# Reading a nanobody interface on a RelE/ParE-family toxin, one replacement at a time

The target is a bacterial type II toxin-antitoxin system toxin of the RelE/ParE family.

Target sequence: MSYTIVYYSEAVQEEIRALPATLLARYFCLTDRMEEYGANLGYPHTEAFGDGLFELRLKGVEGIARVFYCTLVGKRIVMLHGFVKKSPKTPPKERRIAEARMKEIKNANSR

Starting nanobody, the binder, numbered sequentially along the chain: EVQLVESGGGVVQPGGSLRLSCVASRITSTAPVIAWYRQTPGNQRDWLATILPNDSMAYADSVKGRFTVSRDNAKNTVYLQMNSLRPEDTALYYCRDLFRGYWGQGTLVTVSS

Every structure here is modelled, and every verdict on binding is a prediction computed from the modelled interface; nothing has been measured.

## 1. R96G

Arg96 sits in the binder's CDR3, where its positive charge forms salt bridges with two acidic target residues, Asp32 and Glu35. R96G swaps it for glycine, which has no side chain. The design to beat, the incumbent, is for now the starting nanobody. Is the effect of R96G on affinity positive, negative or null?

Negative, by a large predicted margin, so the incumbent stays. The model finds no reliable placement for the variant, and so no contacts to read. A likely reason is that glycine leaves the two target acids without a partner charge.

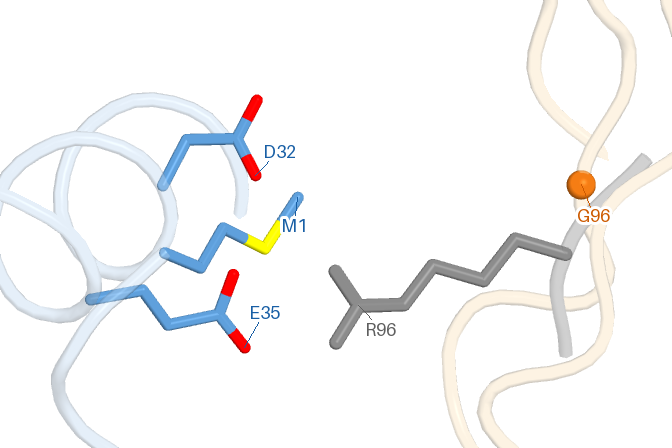
Close-up of R96G, with the old side chain in gray, the new one in orange and the target's Met1, Asp32 and Glu35 in blue. Each close-up shows one of several predicted models, with close polar atoms joined by dashes; the discussion ignores those that don't recur across predictions.

## 2. P53M

Pro53, in the binder's CDR2, rests against the target's Arg17 and Leu24. P53M puts a longer, more flexible side chain there, still nonpolar. True or false: the P53M variant outperforms the incumbent in binding the target?

False; it is predicted to underperform badly, and the incumbent is unchanged. Again the modelled complex has no dependable arrangement. Methionine is greasy enough for Leu24, so polarity is not the obvious problem; its greater length and flexibility may be.

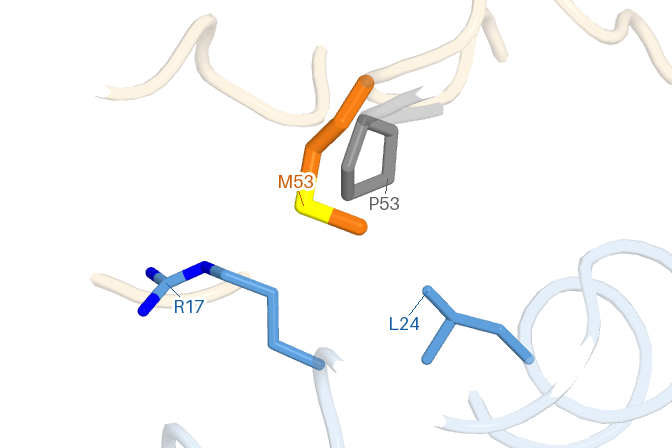
Close-up of P53M, with the target's Arg17 and Leu24.

## 3. N54L + F99Y

Two replacements arrive together. Asn54 in CDR2 only grazes the target's Ala21. Phe99 in CDR3 does far more, nestling among the target's Tyr7, Gln13, Ile16, Arg17 and Phe28. N54L makes the first side chain greasy; F99Y adds a hydroxyl to the second. Does the pair cost anything in binding?

Yes, a great deal of binding is predicted to be lost, and neither replacement is kept. The model offers no trustworthy pose. The added hydroxyl may sit poorly in a largely nonpolar setting, but the step cannot separate Tyr99 from Leu54.

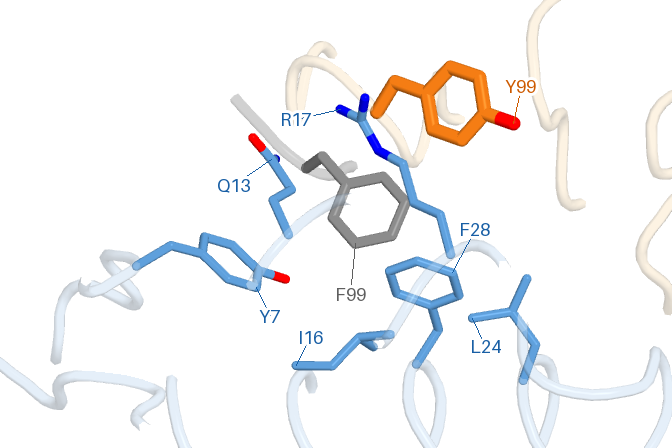
Close-up of F99Y, with the target's Tyr7, Gln13, Ile16, Arg17, Leu24 and Phe28.

## 4. L98V

Leu98, next door in the binder's CDR3, lies against the target's Phe28. L98V keeps the side chain nonpolar but shortens it. Could you say whether the binder now attaches to the target better than before?

No, it is predicted to attach far less well, and Leu98 stays. No confident complex emerges to show what Val98 would touch. The shorter side chain perhaps covers Phe28 less fully.

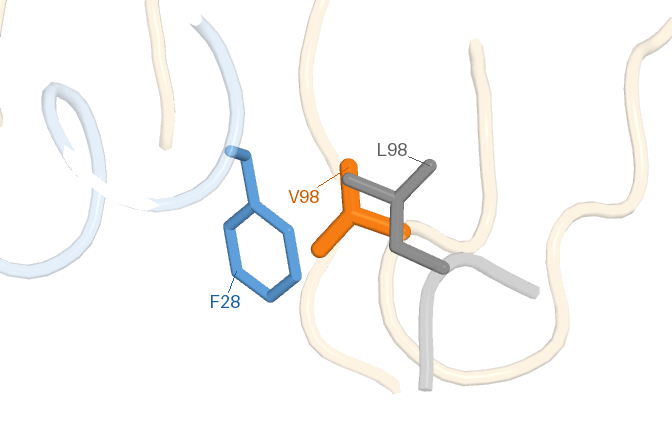
Close-up of L98V, with the target's Phe28.

## 5. L98P

The same Leu98, with the same contact on the target's Phe28, now becomes proline, a compact and rigid residue. Is the effect of L98P on affinity positive, negative or null?

Negative, and the predicted drop is large; the incumbent holds its place. The modelled interface is once more too uncertain to interpret. Like valine, proline reaches less far than leucine, which may again leave Phe28 poorly covered.

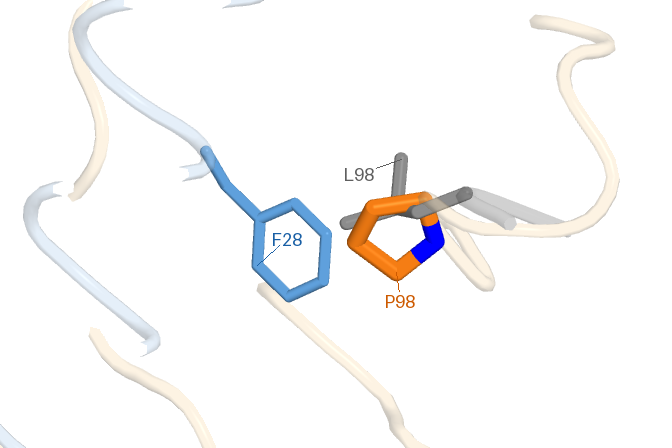
Close-up of L98P, with the target's Phe28.

## 6. T30S + L98K

Thr30, in the binder's CDR1, leans on the target's Arg17, while Leu98 still covers Phe28. T30S trims a methyl group and keeps the hydroxyl; L98K exchanges a greasy side chain for a long, positively charged one. True or false: this double variant outperforms the incumbent?

True: it is predicted to bind better, and both replacements carry forward. Lys98 still covers the target's Phe28 and adds a salt bridge with Asp32. Ser30 now hydrogen-bonds to the target's Glu14, while the binder's Gln44 loses its hydrogen bond to Glu36. The new charge pair at Asp32 probably helps, though the two replacements were not tested apart.

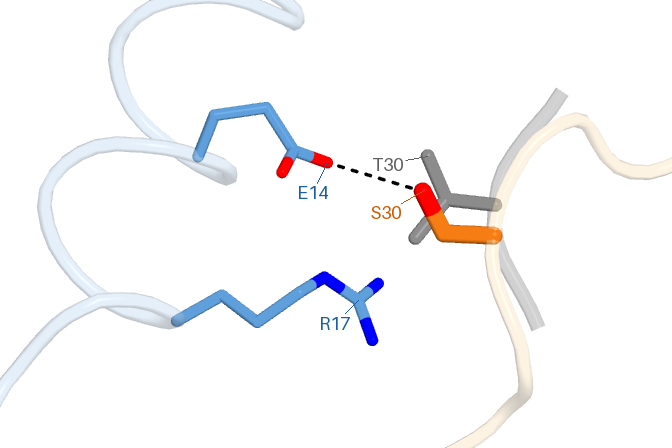
Close-up of T30S, with the target's Glu14 and Arg17.

## 7. S30E + F99M

In the new incumbent, Ser30 hydrogen-bonds to the target's Glu14, and Phe99 keeps its five neighbors: Tyr7, Gln13, Ile16, Arg17 and Phe28. S30E introduces a negative charge; F99M replaces an aromatic ring with a flexible chain. Does the pair cost us anything in binding?

Yes, binding is predicted to fall sharply, so neither is adopted. Glu30 lies along the target's Arg17, but Met99 keeps only Tyr7, Gln13 and Phe28, and the binder's Pro53 loses Leu24. The reduced nonpolar contact is a plausible cause, though Glu30's share remains unknown.

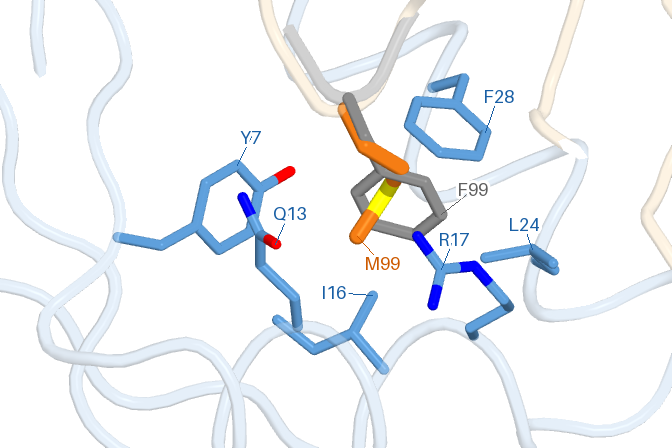
Close-up of F99M, with the target's Tyr7, Gln13, Ile16, Arg17, Leu24 and Phe28.

## 8. S30D + K98R

Ser30 still bonds to the target's Glu14, and Lys98 pairs with Asp32 while covering Phe28. S30D brings in a negative charge; K98R retains the positive charge in a bulkier form. Could you say whether the binder attaches better after this pair?

No, it is predicted to attach less well, and the incumbent remains. Arg98 looks fine on paper: it keeps Phe28 and the Asp32 salt bridge and adds a hydrogen bond to the target's Thr31. Gln44 also regains its bond to Glu36. Asp30, however, now sits near the target's Glu14, and repulsion between like charges may explain the loss.

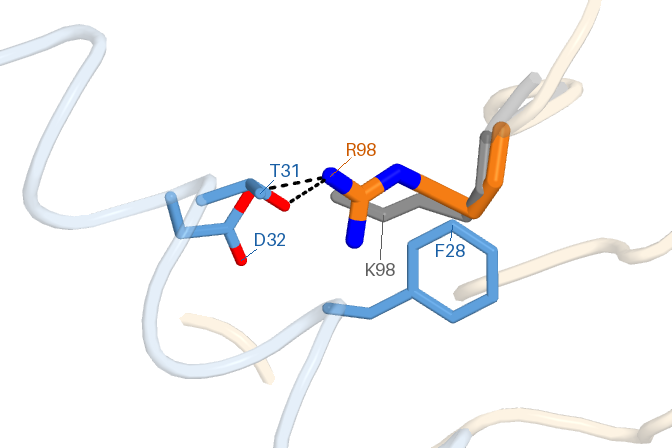
Close-up of K98R, with the target's Phe28, Thr31 and Asp32.

## 9. R96Y

Back to Arg96, whose salt bridges with the target's Asp32 and Glu35 are still in place. R96Y offers a large aromatic side chain with a hydroxyl but no positive charge. Is its effect on affinity positive, negative or null?

Negative, again by a wide predicted margin, and Arg96 stays. The model cannot place this variant with confidence. Tyrosine has size and some polarity, so the missing charge is the likelier fault, as it was with glycine.

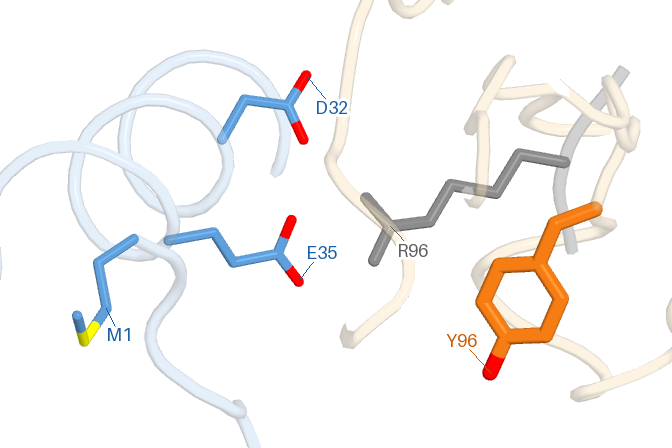
Close-up of R96Y, with the target's Met1, Asp32 and Glu35.

## 10. L52Q + F99L

Leu52, in the binder's CDR2, sits against the target's Ala21, Leu24 and Ala25; Phe99 keeps its five neighbors. L52Q makes the first side chain polar, and F99L trades the ring for a smaller nonpolar group. True or false: the double variant outperforms the incumbent?

False; the two are predicted to tie, and the incumbent is retained. Gln52 gives up Ala25 but hydrogen-bonds to the backbone of Ala21. Leu99 still touches Tyr7, Ile16, Arg17 and Phe28, and its own backbone bonds to Gln13. Ser30 gains a hydrogen bond to Arg17, while Pro53 loses Leu24. Gains and losses may roughly cancel, so the tie does not show that either replacement is harmless alone.

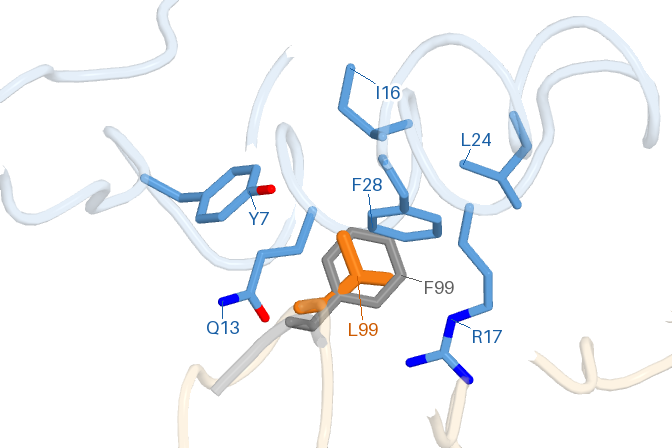
Close-up of F99L, with the target's Tyr7, Gln13, Ile16, Arg17, Leu24 and Phe28.

## 11. S30G + F99W

Ser30 holds its hydrogen bond to the target's Glu14, and Phe99 its usual group of Tyr7, Gln13, Ile16, Arg17 and Phe28. S30G removes a side chain; F99W installs a larger aromatic one. Does this cost anything in binding?

Yes, the predicted loss is large, and both replacements are dropped. No believable pose results. Tryptophan may simply be too big for the space phenylalanine fills, but Gly30 came along with it, so the blame cannot be assigned.

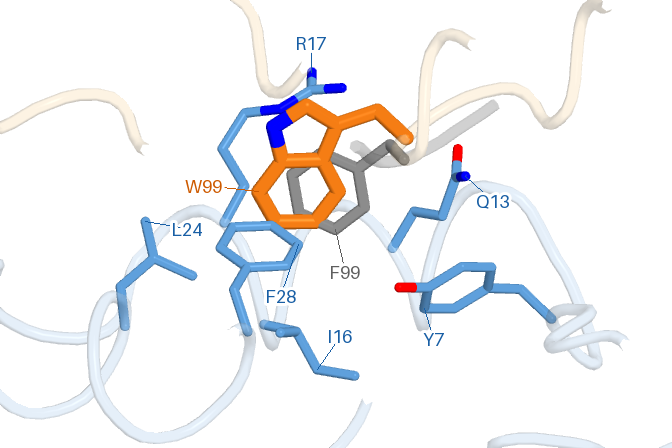
Close-up of F99W, with the target's Tyr7, Gln13, Ile16, Arg17, Leu24 and Phe28.

## 12. P53H + F99Y

Pro53 touches the target's Arg17 and Leu24, and Phe99 its same five residues. P53H brings a polar ring to CDR2, while F99Y returns in new company. Could you say whether the binder attaches better now?

No, far less well, according to the prediction, and the incumbent survives. The modelled complex is again unreliable. Both replacements add polarity beside nonpolar target residues, a possible reason, but their effects remain entangled.

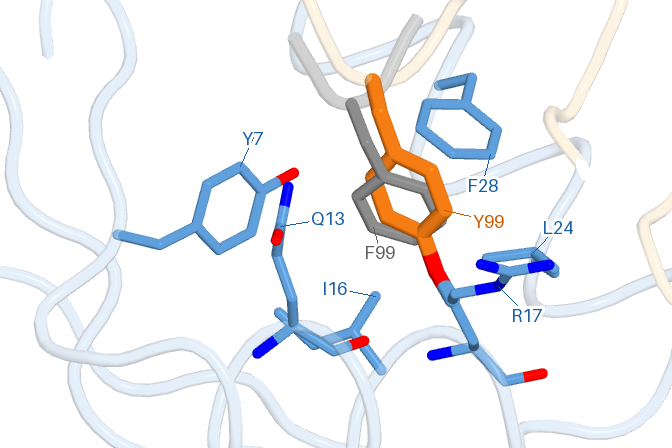
Close-up of F99Y, with the target's Tyr7, Gln13, Ile16, Arg17, Leu24 and Phe28.

## 13. A31N + S56A

Ala31, in the binder's CDR1, hydrogen-bonds to the target's Arg17 through its backbone. Ser56, in CDR2, has only slight contact with Ala21. A31N adds a polar side chain; S56A removes a hydroxyl. Is the effect on affinity positive, negative or null?

Positive: binding is predicted to improve, and both replacements join the incumbent. Asn31 keeps the backbone bond to Arg17, and Ala56 still just reaches Ala21. Elsewhere, Gln44 regains its hydrogen bond to Glu36 while Ser30 loses the one to Glu14. These contacts do not clearly explain the gain, nor say which replacement supplies it.

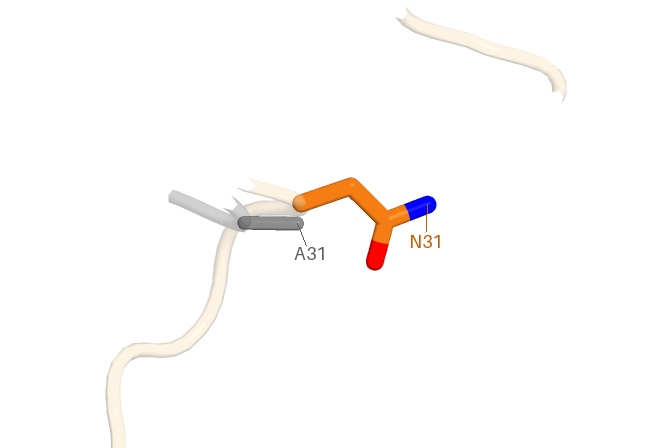
Close-up of A31N; no target residue is close enough to be drawn.

## 14. N31D + P53E

Asn31 now makes that backbone bond to the target's Arg17, and Pro53 rests on Arg17 and Leu24. N31D and P53E each add a negative charge near a positive target residue. True or false: the variant outperforms the incumbent?

False; it is predicted to underperform heavily, and neither replacement is kept. Glu53 does form a salt bridge with Arg17, but its contact with Leu24 goes, and Asp31 loses the backbone bond. Leu52 exchanges Ala25 for Phe28. One new charge pair evidently does not make up for the rest, perhaps because a charged side chain suits Leu24 poorly.

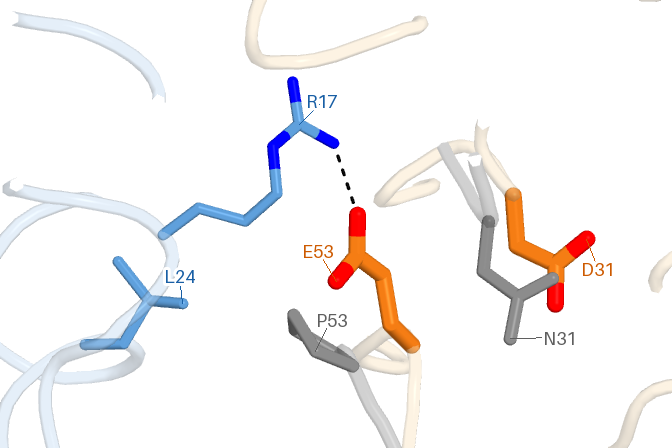
Close-up of P53E and N31D, with the target's Arg17 and Leu24.

## 15. S30Y

Ser30 now has only a glancing contact with the target's Arg17. S30Y, made alone, replaces it with a much larger aromatic residue. Does it cost us anything in binding?

No cost; binding is predicted to hold about level, which is not enough to displace the incumbent. Tyr30 touches Arg17 as lightly as serine did. The extra size apparently finds little to hold.

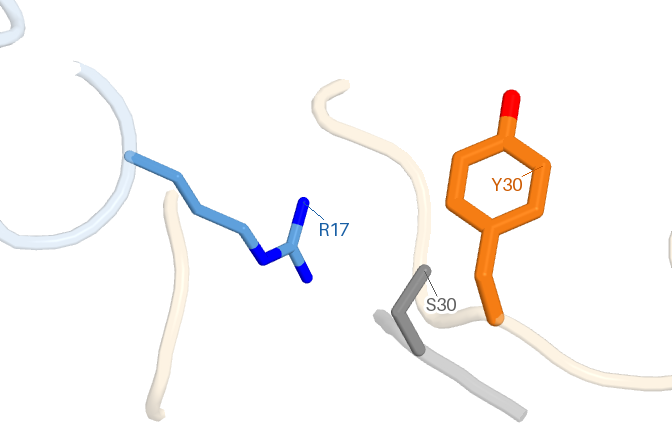
Close-up of S30Y, with the target's Arg17.

## 16. S30Q + F99E

Ser30 grazes the target's Arg17, and Phe99 fills its place among Tyr7, Gln13, Ile16, Arg17 and Phe28. S30Q lengthens a polar side chain; F99E swaps an aromatic ring for a negative charge. Could you say whether the binder attaches better than before?

No, it is predicted to attach less well, and the incumbent stays. Glu99 gains a salt bridge with Arg17 and a backbone hydrogen bond to Gln13, while residue 30 bonds to Arg17 through its backbone. Missing is the nonpolar contact with Tyr7, Ile16 and Phe28, which the new charge probably fails to repay.

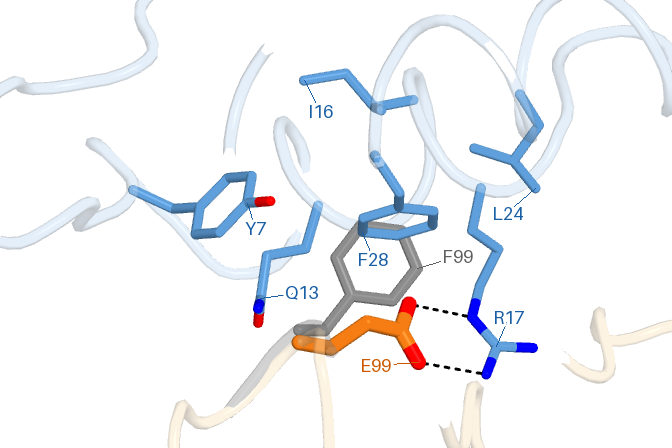
Close-up of F99E, with the target's Tyr7, Gln13, Ile16, Arg17, Leu24 and Phe28.

## 17. R100S

Arg100, near the end of the binder's CDR3, lies close to the target's Arg17, positive beside positive. R100S, made alone, substitutes a small, neutral side chain. Is its effect on affinity positive, negative or null?

Positive: the variant is predicted to bind better, and Ser100 carries forward. Ser100 itself has no lasting contact with the target, but the binder's Ser29 gains a hydrogen bond to Arg17. Relief from like-charge repulsion is the likely reason.

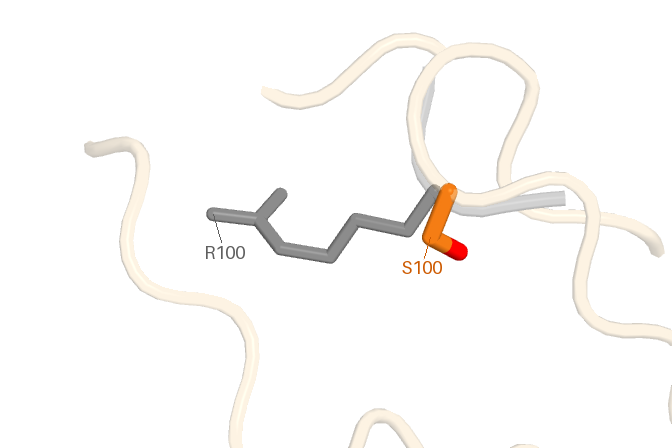
Close-up of R100S; no target residue is close enough to be drawn.

## 18. P53Q + K98Y

Pro53 still rests on the target's Arg17 and Leu24, and Lys98 still covers Phe28 and pairs with Asp32. P53Q brings polarity and flexibility; K98Y brings an aromatic ring but gives up the charge. True or false: this variant outperforms the incumbent?

False; it is predicted to fall far short, and both replacements are set aside. The model gives no firm view of the interface. Losing the positive charge opposite Asp32 may contribute, but Gln53 could be equally responsible.

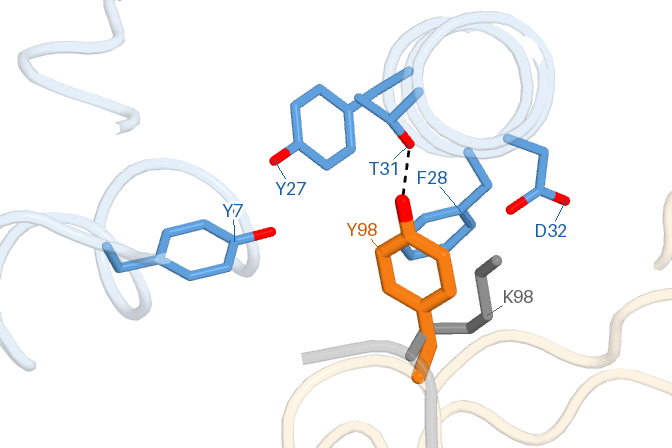
Close-up of K98Y, with the target's Tyr7, Tyr27, Phe28, Thr31 and Asp32.

## 19. L52M + K98I

Leu52 lies against the target's Ala21, Leu24 and Ala25; Lys98 holds Phe28 and Asp32. L52M stays nonpolar but becomes more flexible, and K98I is nonpolar and uncharged. Does the pair cost anything in binding?

Yes, a large loss is predicted, and the incumbent stands. No dependable pose is available. Isoleucine cannot form the salt bridge with Asp32, a plausible contributor, though Met52's part is unresolved.

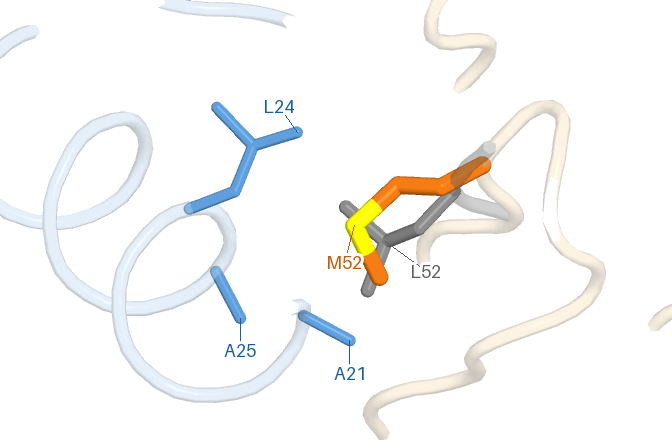
Close-up of L52M, laid onto the earlier design's pose, with the target's Ala21, Leu24 and Ala25.

## The final design

The overall best is the incumbent left by R100S. It carries T30S + L98K + A31N + S56A + R100S and is predicted to bind far better than the starting nanobody.

Final nanobody sequence: EVQLVESGGGVVQPGGSLRLSCVASRITSSNPVIAWYRQTPGNQRDWLATILPNDAMAYADSVKGRFTVSRDNAKNTVYLQMNSLRPEDTALYYCRDKFSGYWGQGTLVTVSS

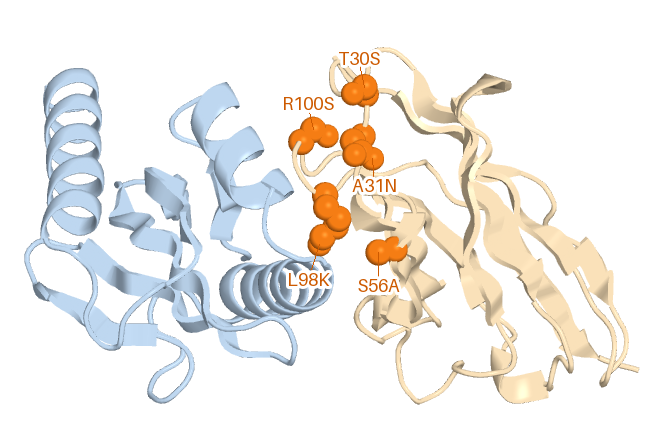
The whole final complex, target in pale blue and binder in pale orange, with the side chains that differ from the start shown as orange spheres.

## What this target wants from a binder

The predictions favor a binder that matches the target's mix of acidic and nonpolar helix surface. Position 96 wants arginine, facing Asp32 and Glu35: glycine and tyrosine, each tried alone, both fail badly. Position 98 seems to want a long, positive side chain that covers Phe28 and reaches Asp32. Lysine arrived in a winning pair, and arginine kept those contacts in a losing one.

Position 99 favors a nonpolar side chain among Tyr7, Ile16 and Phe28. Phenylalanine remains the safest choice; leucine tied alongside L52Q, while tyrosine, tryptophan, methionine and glutamate appeared only in losing pairs. Position 53 favors proline: methionine failed alone, and histidine, glutamate and glutamine failed in company. Leucine at 52 suits Ala21, Leu24 and Ala25, although glutamine was tolerated in that same tie.

Position 30 looks forgiving, since tyrosine alone changed little, but an acid near Glu14 is a risk. Asparagine at 31 is worth keeping, with its credit shared with Ala56. At 100, avoid a positive charge beside Arg17; small, neutral serine is favored. Above all, a new salt bridge is no guarantee: with Arg17, it twice accompanied a loss when proline or phenylalanine was given up.